# Designing a minibinder against a SIP domain-containing protein

The target was a SIP domain-containing protein from an unclassified Microbacterium.

Target sequence: MDVAGDSFIEPDWDTLTGAVLLAGDANDVPAMVAIAERVPEGTHVTMLIESFATIQRHRVRVPEHVAVTWLIRDRQPCDPSPCAIRGRGERLAVGVYAWCAEWACDAAVHCTVWLGPRTSPHIVRMAQAQLRPA

Starting minibinder: SYEIFTLIFELDGLVNTITEREGDPKMNEKAKISLIKILKFYLKEKKLPKSLAKKLESLINNIANGKISLEDAAKDLEKILKEIKKAQ

Predicted starting complex, target first:
């Protein structure tokens, strides 16, 4: 199990098996696409993209085996009040935790997580804790 | 400074989306509301320098009152963000 992110030892994406999570914000999409293009077809790939506004959501051109999910902080764009808007990283944290709960509890599945370089430290620590061997 | 870097990063992303979608009337009103909301979100946090906060409040008022177009607001934001980046 590996947690990978900004500027440290990069996994050999071309040979990965099992399940891969790519998680970040809208500015991380080009980097996540580049990684997704390298991961073999037989490996499960999930891409989680957190953005502030729904207008930032767009078609992400990735291989068919890559499941892309947009996590929008402001789900009520017609409401002028900012009161219901989630803080940066709140929706991403939920998504990362849910993915880890699905995949990382099974010792038979090799899990690799990539987190964008501006990911909140508490999300990084949570992912590391979930991926730790028992 | 964390709040300023976060503001710069997210505003750059939203402004780029607005520029790429220029001329799409379905998106213009949604983009205007989204821009006002992100600015209000960071102003509500009360962690920005007072001079920056004043600039953003003025921008919100100008957008909301129709005194400037969405395109001009995006240009004004780019200028503000460039000044902040130089000041780091």
């Amino acid at each position: 199990m590996d947690v990978a992110g900004d500027s440290f030892i990069e996994p050999d994406w071309d040979t990965l098996t099992g399940a891969v999570l790519l998680a970040g914000d809208a500015n991380d999409v080009p980097a996540m696409v580049a990684i997704a293009e390298r991961v073999p077809e037989g490996t499960h790939v999930t891409m989680l993209i957190e953005s502030f506004a729904t207008i930032q959501r767009h078609r992400v051109r990735v291989p068919e085996h890559v499941a892309v999910t947009w996590l929008i902080r402001d789900r009520q764009p017609c409401d002028p009040s900012p009161c219901a808007i989630r803080g940066r990283g709140e929706r991403l944290a939920v998504g990362v935790y849910a993915w880890c709960a699905e995949w990382a509890c099974d010792a038979a599945v090799h899990c690799t997580v990539w987190l964008g370089p501006r990911t909140s430290p508490h999300i990084v620590r949570m992912a590391q804790a979930q991926l730790r061997p028992a | 400074s964390y709040e300023i870097f976060t503001l710069i990063f997210e505003l750059d992303g939203l402004v780029n989306t607005i520029t790429e979608r220029e001329g799409d009337p379905k998106m213009n009103e949604k983009a205007k509301i989204s821009l006002i909301k992100i600015l209000k979100f960071y102003l509500k946090e009360k962690k920005l320098p007072k001079s920056l906060a004043k600039k953003l409040e003025s921008l919100i008022n100008n957008i909301a009152n129709g005194k400037i177009s969405l395109e001009d607001a995006a240009k004004d934001l780019e200028k503000i963000l460039k000044e902040i980046k130089k000041a780091q």

Nothing was tested at the bench; all structures and effects on binding are a model's predictions.

Design 1. Predicted affinity after G13S and T17M, both in the binder's first helix, stood below that of the running best, the starting sequence. Ser13, like the glycine, only grazed target Asn27 and Gln56, and also brushed Ala26. Thr17 had rested against target Ile55 and Gln56, whereas the longer methionine kept only Ile55. Either mutation could have been responsible.

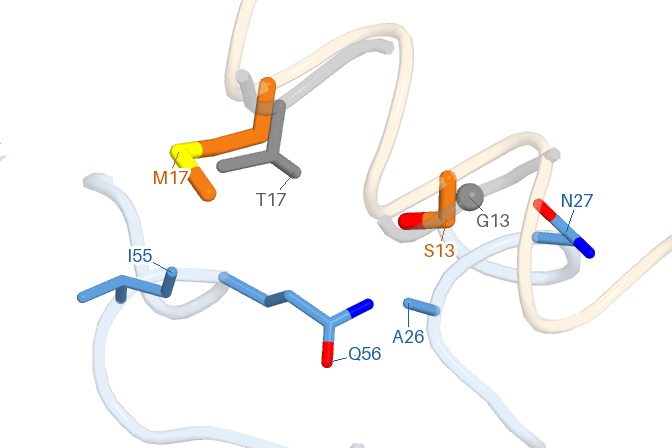
G13S and T17M near target Ala26, Asn27, Ile55 and Gln56, with old side chains gray, new ones orange and target residues blue. These views use one predicted model apiece and draw its polar contacts as dashes; the text goes by what most predictions agree on, which may be fewer bonds.

Design 2. Computationally, the binder carrying K37E in its second helix bound very unfavorably compared with the running best. Lys37 had formed a salt bridge with target Asp74, hydrogen-bonded to the backbone of Gln76 and Asp79, and lain against Phe52, Pro80 and Ile85. The variant could not be placed reliably, probably because glutamate repels the aspartates and cannot donate those hydrogen bonds.

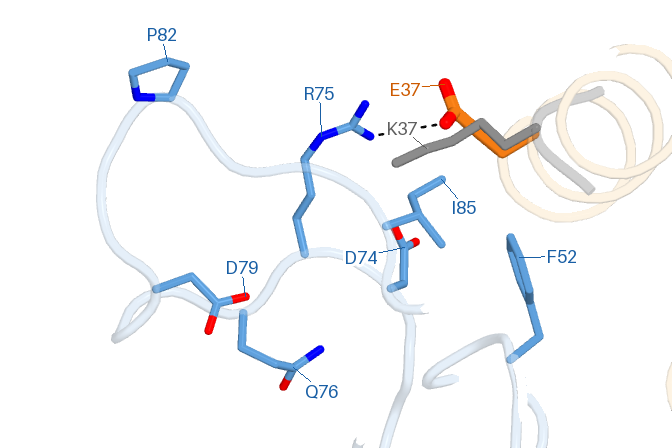
K37E with target Phe52, Asp74, Gln76, Asp79 and Ile85.

Design 3. Taken together, S34Y and K40R in the second helix appeared to disfavor predicted binding strongly. Ser34 had lightly touched target Phe52, Ala53 and Ile55, while Lys40 had leaned on Pro82. No dependable binding arrangement emerged. A tyrosine ring may have been too large for the serine's space, though the arginine was never tested separately.

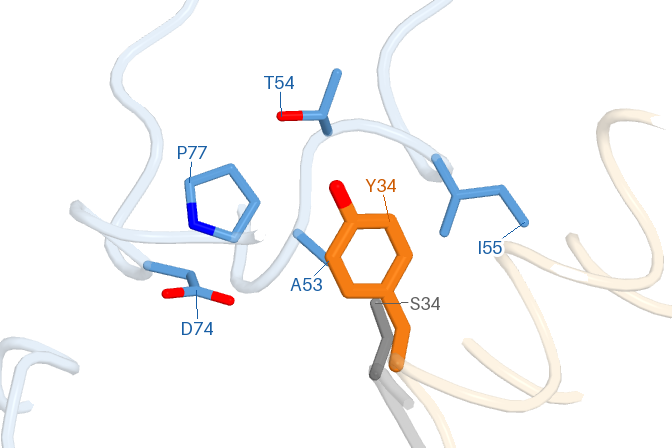
S34Y with target Ala53, Ile55, Asp74 and Pro77.

Design 4. Under S34G, modelled affinity for the target went down sharply. The binder's position became uncertain, which the loss of serine's faint contacts hardly explains. Glycine makes a helix more flexible, so the mutation may have loosened the segment that presents binder Lys37 to the target.

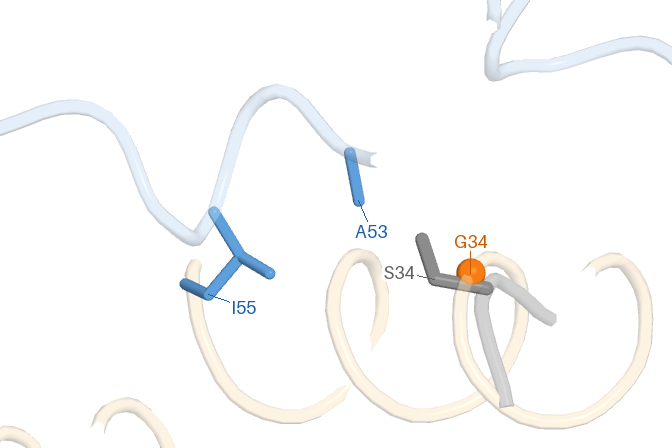
S34G beside target Ala53 and Ile55.

Design 5. The predicted change in binding for F9L and E10L, in the first helix, was a large decrease. Phe9 had lain against target Asp25, Asn27 and Arg118, and Glu10 had formed salt bridges with target Arg73 and Arg88. The variant found no reliable placement. Leucine offers neither a flat ring nor a charge to pair with arginine, and either loss could have mattered.

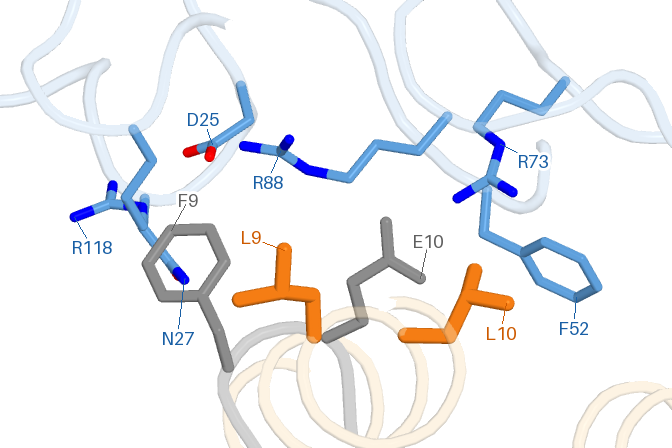
F9L and E10L among target Asp25, Asn27, Arg73, Arg88 and Arg118.

Design 6. With R21G in the first helix, affinity for the target was expected to decrease. Arg21 had hydrogen-bonded to the backbone of target Arg57, and glycine made no lasting contact. The long arginine probably served as a tether to that loop, although glycine may also have weakened the helix.

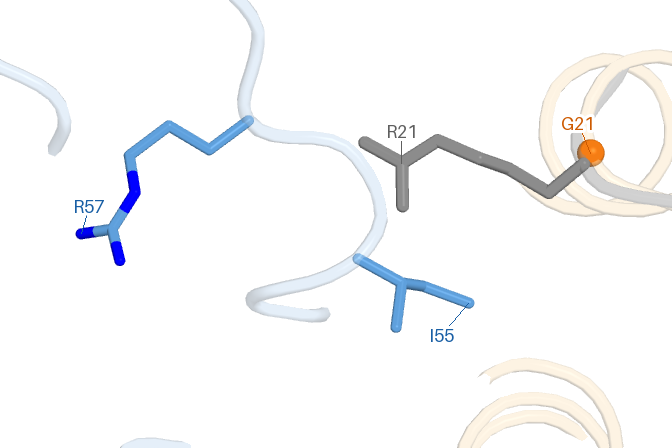
R21G near target Ile55 and Arg57.

Design 7. Predicted affinity after R21W and S34R stood far below that of the running best. The complex could not be modelled with confidence. Tryptophan lacks the flexible, charged tip that had suited the backbone of target Arg57, and arginine at binder position 34 may have crowded Phe52, Ala53 and Ile55 on the target. The two effects could not be separated.

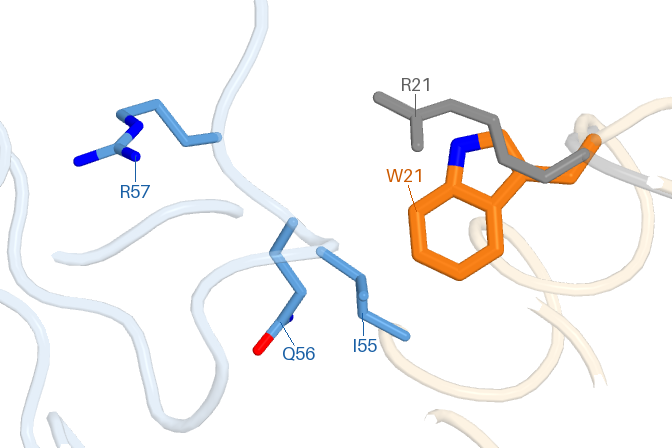
R21W, with the variant laid onto the earlier design's pose, beside target Ile55, Gln56 and Arg57.

Design 8. Computationally, the binder carrying E10D and S34A bound very favorably compared with the running best, and replaced it. The shorter Asp10 kept both salt bridges to target Arg73 and Arg88, while Ala34 made the same light contacts as serine. Binder Thr6 and Phe9 now settled against Arg88, and the Gly13 backbone hydrogen-bonded to target Gln56, though Lys37 lost some packing. Aspartate may have let the first helix sit closer, and alanine may have steadied the second, but neither was tried alone.

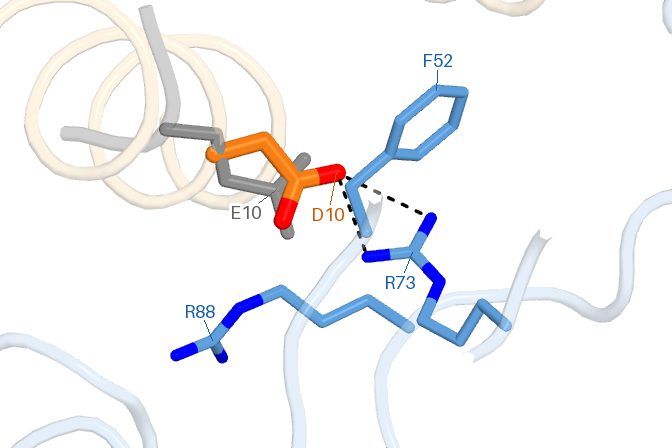
E10D with target Phe52, Arg73 and Arg88.

Design 9. Taken on its own, I38K in the second helix appeared to disfavor predicted binding strongly. Ile38 had sat against the ring of target Phe52, and with lysine there the binder had no trustworthy placement. Putting a charge into this hydrophobic contact, near the positive target Arg73, was probably costly.

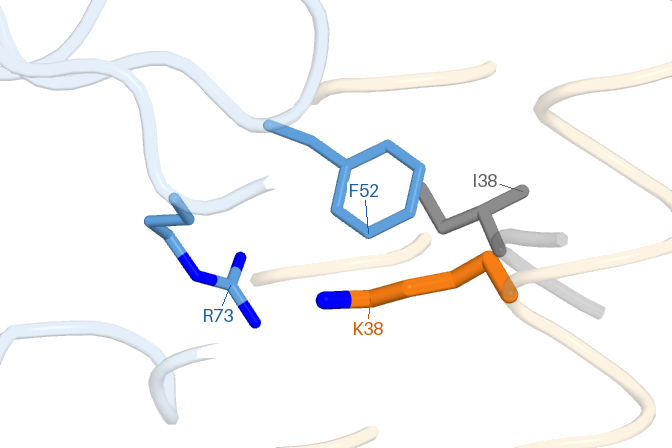
I38K beside target Phe52 and Arg73.

Design 10. Under Y2L and M27V, one in each helix, modelled affinity held about steady, and the running best was retained. Tyr2 had only skimmed target Arg88 and Ser120, while binder Met27 had rested on target Ile55. Neither replacement kept a stable contact, although binder Phe41 gained one with Pro82. Both positions therefore seemed peripheral.

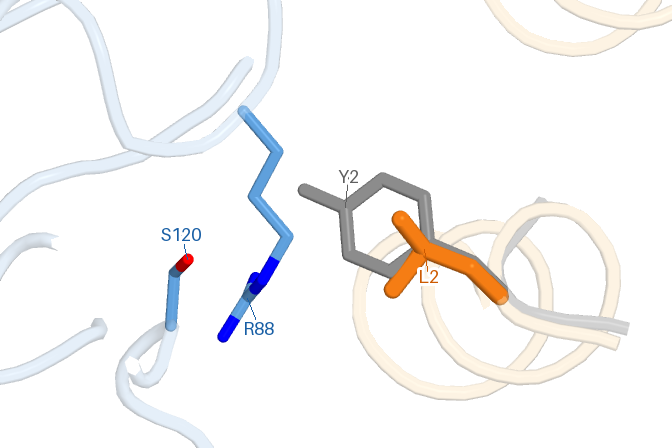
Y2L near target Arg88 and Ser120.

Design 11. The computed change in binding for L14A in the first helix and K44P in the second was a large decrease. Leu14 had covered target Ile55 and Gln56, whereas alanine just reached Gln56. Proline gave up the contact of Lys44 with target Cys83, and binder Gly13 and Asn16 lost their hydrogen bonds to the target. Reduced hydrophobic packing and a helix distorted by proline were both plausible causes.

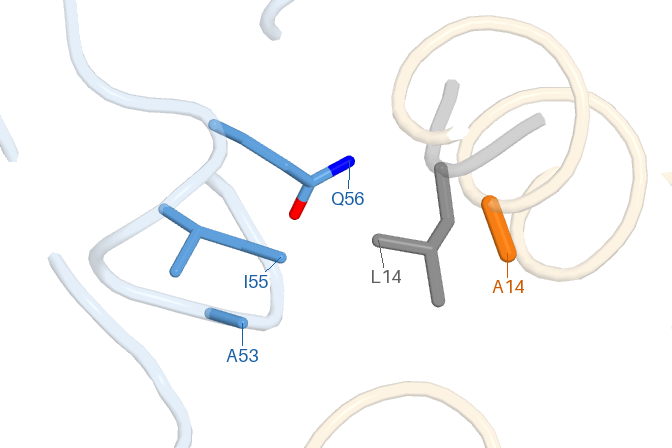
L14A with target Ala53, Ile55 and Gln56.

Design 12. With K37E and F41K in the second helix, affinity was expected to decrease greatly. Glu37 kept none of the lysine's bonds to the target loop around Asp74. Phe41 had nestled against target Phe52, Ile85 and Arg86; Lys41 kept Ile85 and hydrogen-bonded to the backbone of Cys83. The binder shifted, and its Asp10 lost the salt bridge to target Arg88. Since K37E had been damaging alone, the share of F41K remained unclear.

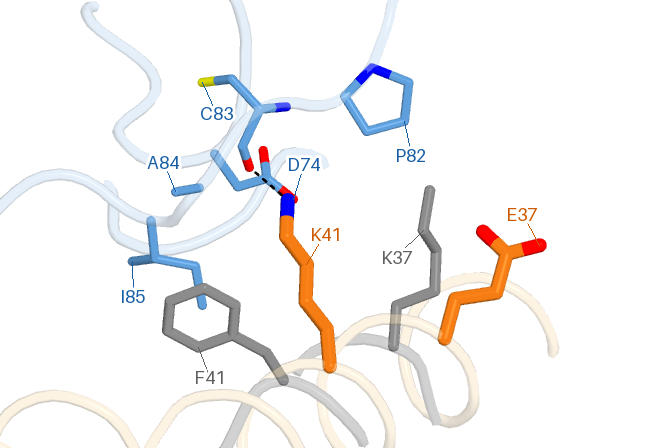
F41K and K37E, with the old binder laid onto the new pose, near target Asp74, Pro82, Cys83 and Ile85.

Design 13. Predicted affinity after K37A stood below that of the running best. Alanine still touched target Phe52 but lost the salt bridge to Asp74 and the hydrogen bonds to the backbone of Gln76 and Asp79. The penalty was milder than with glutamate, suggesting that removing the positive charge cost less than reversing it.

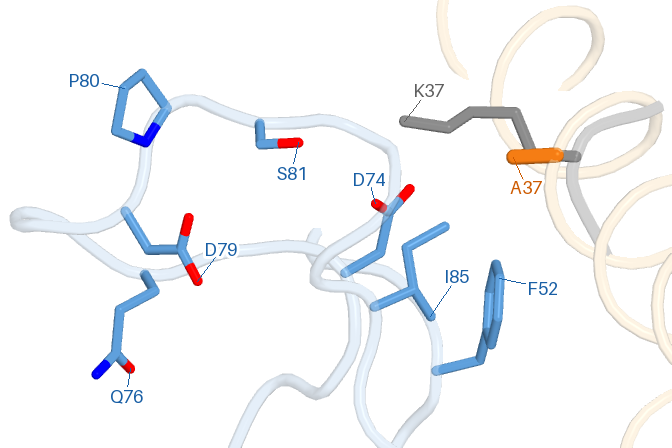
K37A with target Phe52, Asp74, Gln76 and Asp79.

Design 14. Computationally, the binder carrying N16H and R21A in its first helix bound very unfavorably compared with the running best. Asn16 had hydrogen-bonded to target Asn27, and Arg21 to the backbone of target Ile55 and Arg57. Neither new residue held a contact, and binder Asp10 and Gly13 lost their bonds to target Arg88 and Gln56, respectively. Removing two polar links together may have loosened the whole helix.

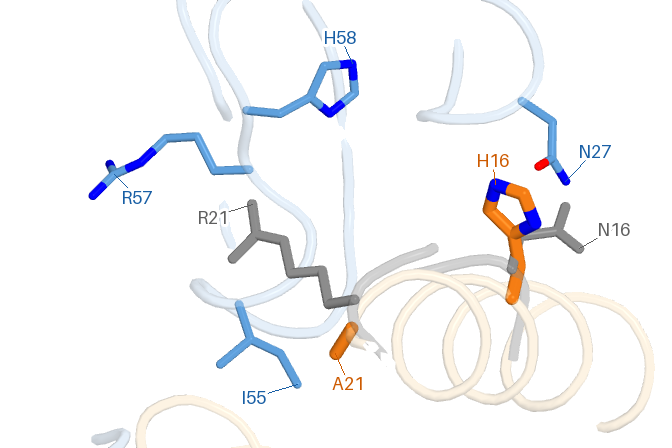
R21A and N16H near target Asn27, Ile55, Arg57 and His58.

Design 15. Taken on its own, F41Q appeared to disfavor predicted binding strongly. Where the ring had met target Phe52, Ile85 and Arg86, glutamine merely brushed Ile85. Binder Lys37 also lost both hydrogen bonds to the target backbone, and Gly13 its bond to Gln56. The ring therefore seemed to support contacts beyond its own.

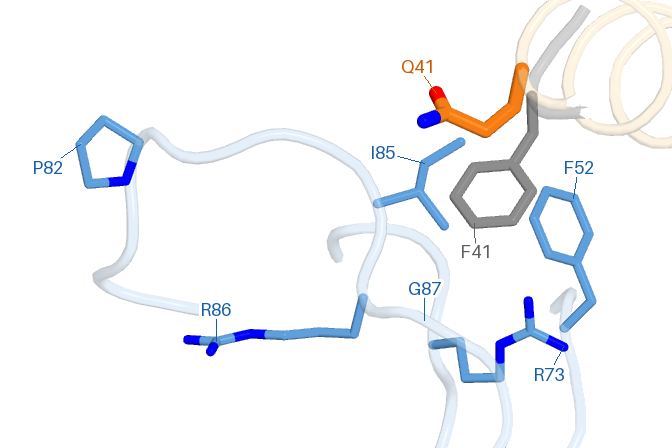
F41Q with target Phe52, Ile85 and Arg86.

Design 16. Under I38L, modelled affinity went up, and this design became the running best, retaining E10D and S34A. Leucine lay against target Phe52 as isoleucine had, and binder Lys37 regained its contact with target Ile85. Leucine is equally hydrophobic but branches farther from the backbone and suits helices better, which may explain a gain with so little change in contacts.

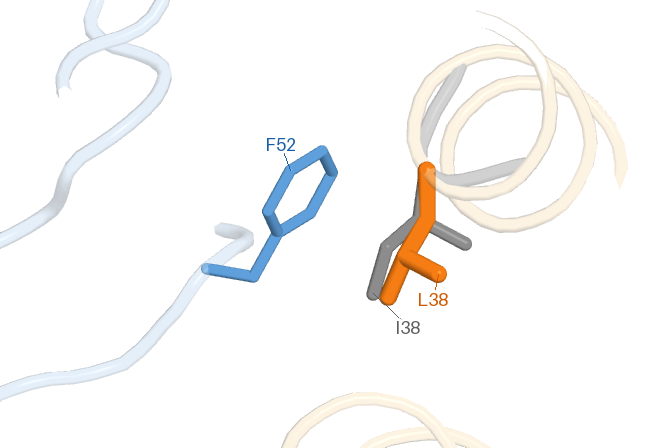
I38L beside target Phe52.

Design 17. The predicted change in binding for T17M and K37H was a decrease. Met17 touched target Ile55 and Gln56 as threonine had. His37 kept target Phe52 and hydrogen-bonded to Asp74, but lost the salt bridge, the backbone hydrogen bonds and the packing against Pro80 and Ile85. A shorter, mostly neutral side chain plausibly served this loop less well, though T17M may have contributed.

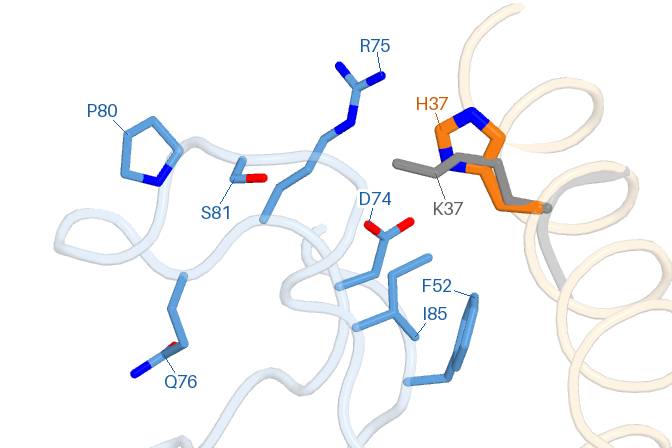
K37H with target Phe52, Asp74, Gln76, Pro80 and Ile85.

Design 18. With F41Q, now on the background containing Leu38, affinity was expected to decrease greatly. Glutamine touched target Ala84 and Ile85 and hydrogen-bonded to the Ile85 backbone, but gave up Phe52 and Arg86. The binder moved, breaking the bonds from its Asp10 to target Arg88 and its Gly13 to target Gln56. A new hydrogen bond apparently could not replace the ring's broad packing.

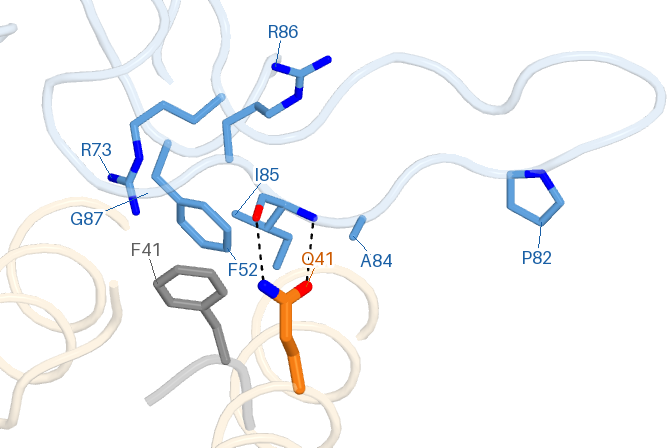
F41Q with target Phe52, Ala84, Ile85 and Arg86.

Design 19. Predicted affinity after N16T in the first helix stood far below that of the running best. Asn16 had only grazed target Asn27 in that design, yet the variant had no reliable placement. The contacts did not explain so large an effect; threonine's branching close to the backbone may have disturbed the helix.

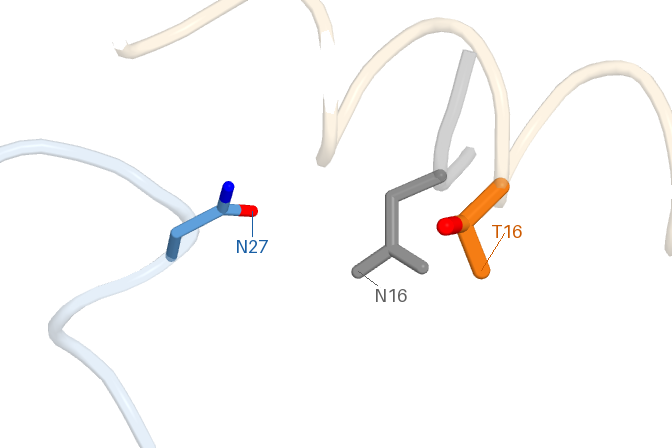
N16T, with the variant laid onto the earlier design's pose, beside target Asn27.

The best design overall was design 16, carrying E10D, S34A and I38L. It had a confidently modelled interface and was predicted to bind far better than the start.

Final sequence: SYEIFTLIFDLDGLVNTITEREGDPKMNEKAKIALIKLLKFYLKEKKLPKSLAKKLESLINNIANGKISLEDAAKDLEKILKEIKKAQ

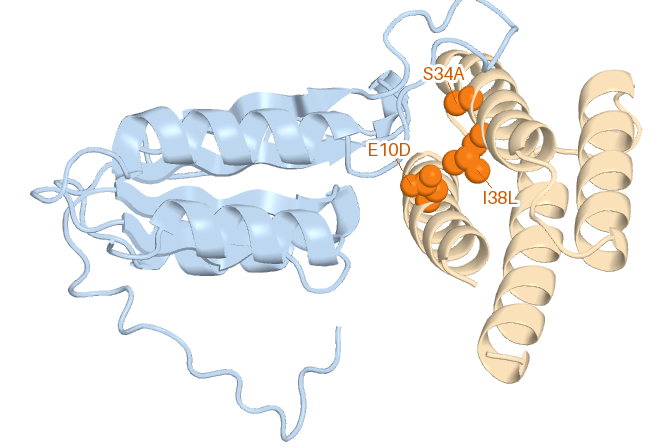
The final complex, with the target pale blue, the binder pale orange and side chains that differ from the start as orange spheres.

On the binder's second helix, the predictions favored Lys37, whose long, positive side chain reached target Asp74 and the neighboring loop backbone. They also favored hydrophobic cover for target Phe52, with leucine preferred at binder position 38 and phenylalanine at 41, where it also met Ile85 and Arg86. Position 34 appeared to need a small, helix-friendly residue such as alanine.

On the first helix, the predictions favored an acid at position 10 for target Arg73 and Arg88, with Phe9 alongside, and Gly13, Leu14 and Thr17 facing the target helix that holds Ile55 and Gln56. These preferences came from paired mutations and were less certain. Asn16 and Arg21 were worth keeping, whereas positions 2 and 27 tolerated change.

The predictions argued against removing or reversing the charge at binder position 37, placing lysine at 38 or polar residues at 41, and using glycine or, probably, bulky residues at 34. The gains came from conservative mutations that preserved the salt bridges and the hydrophobic packing.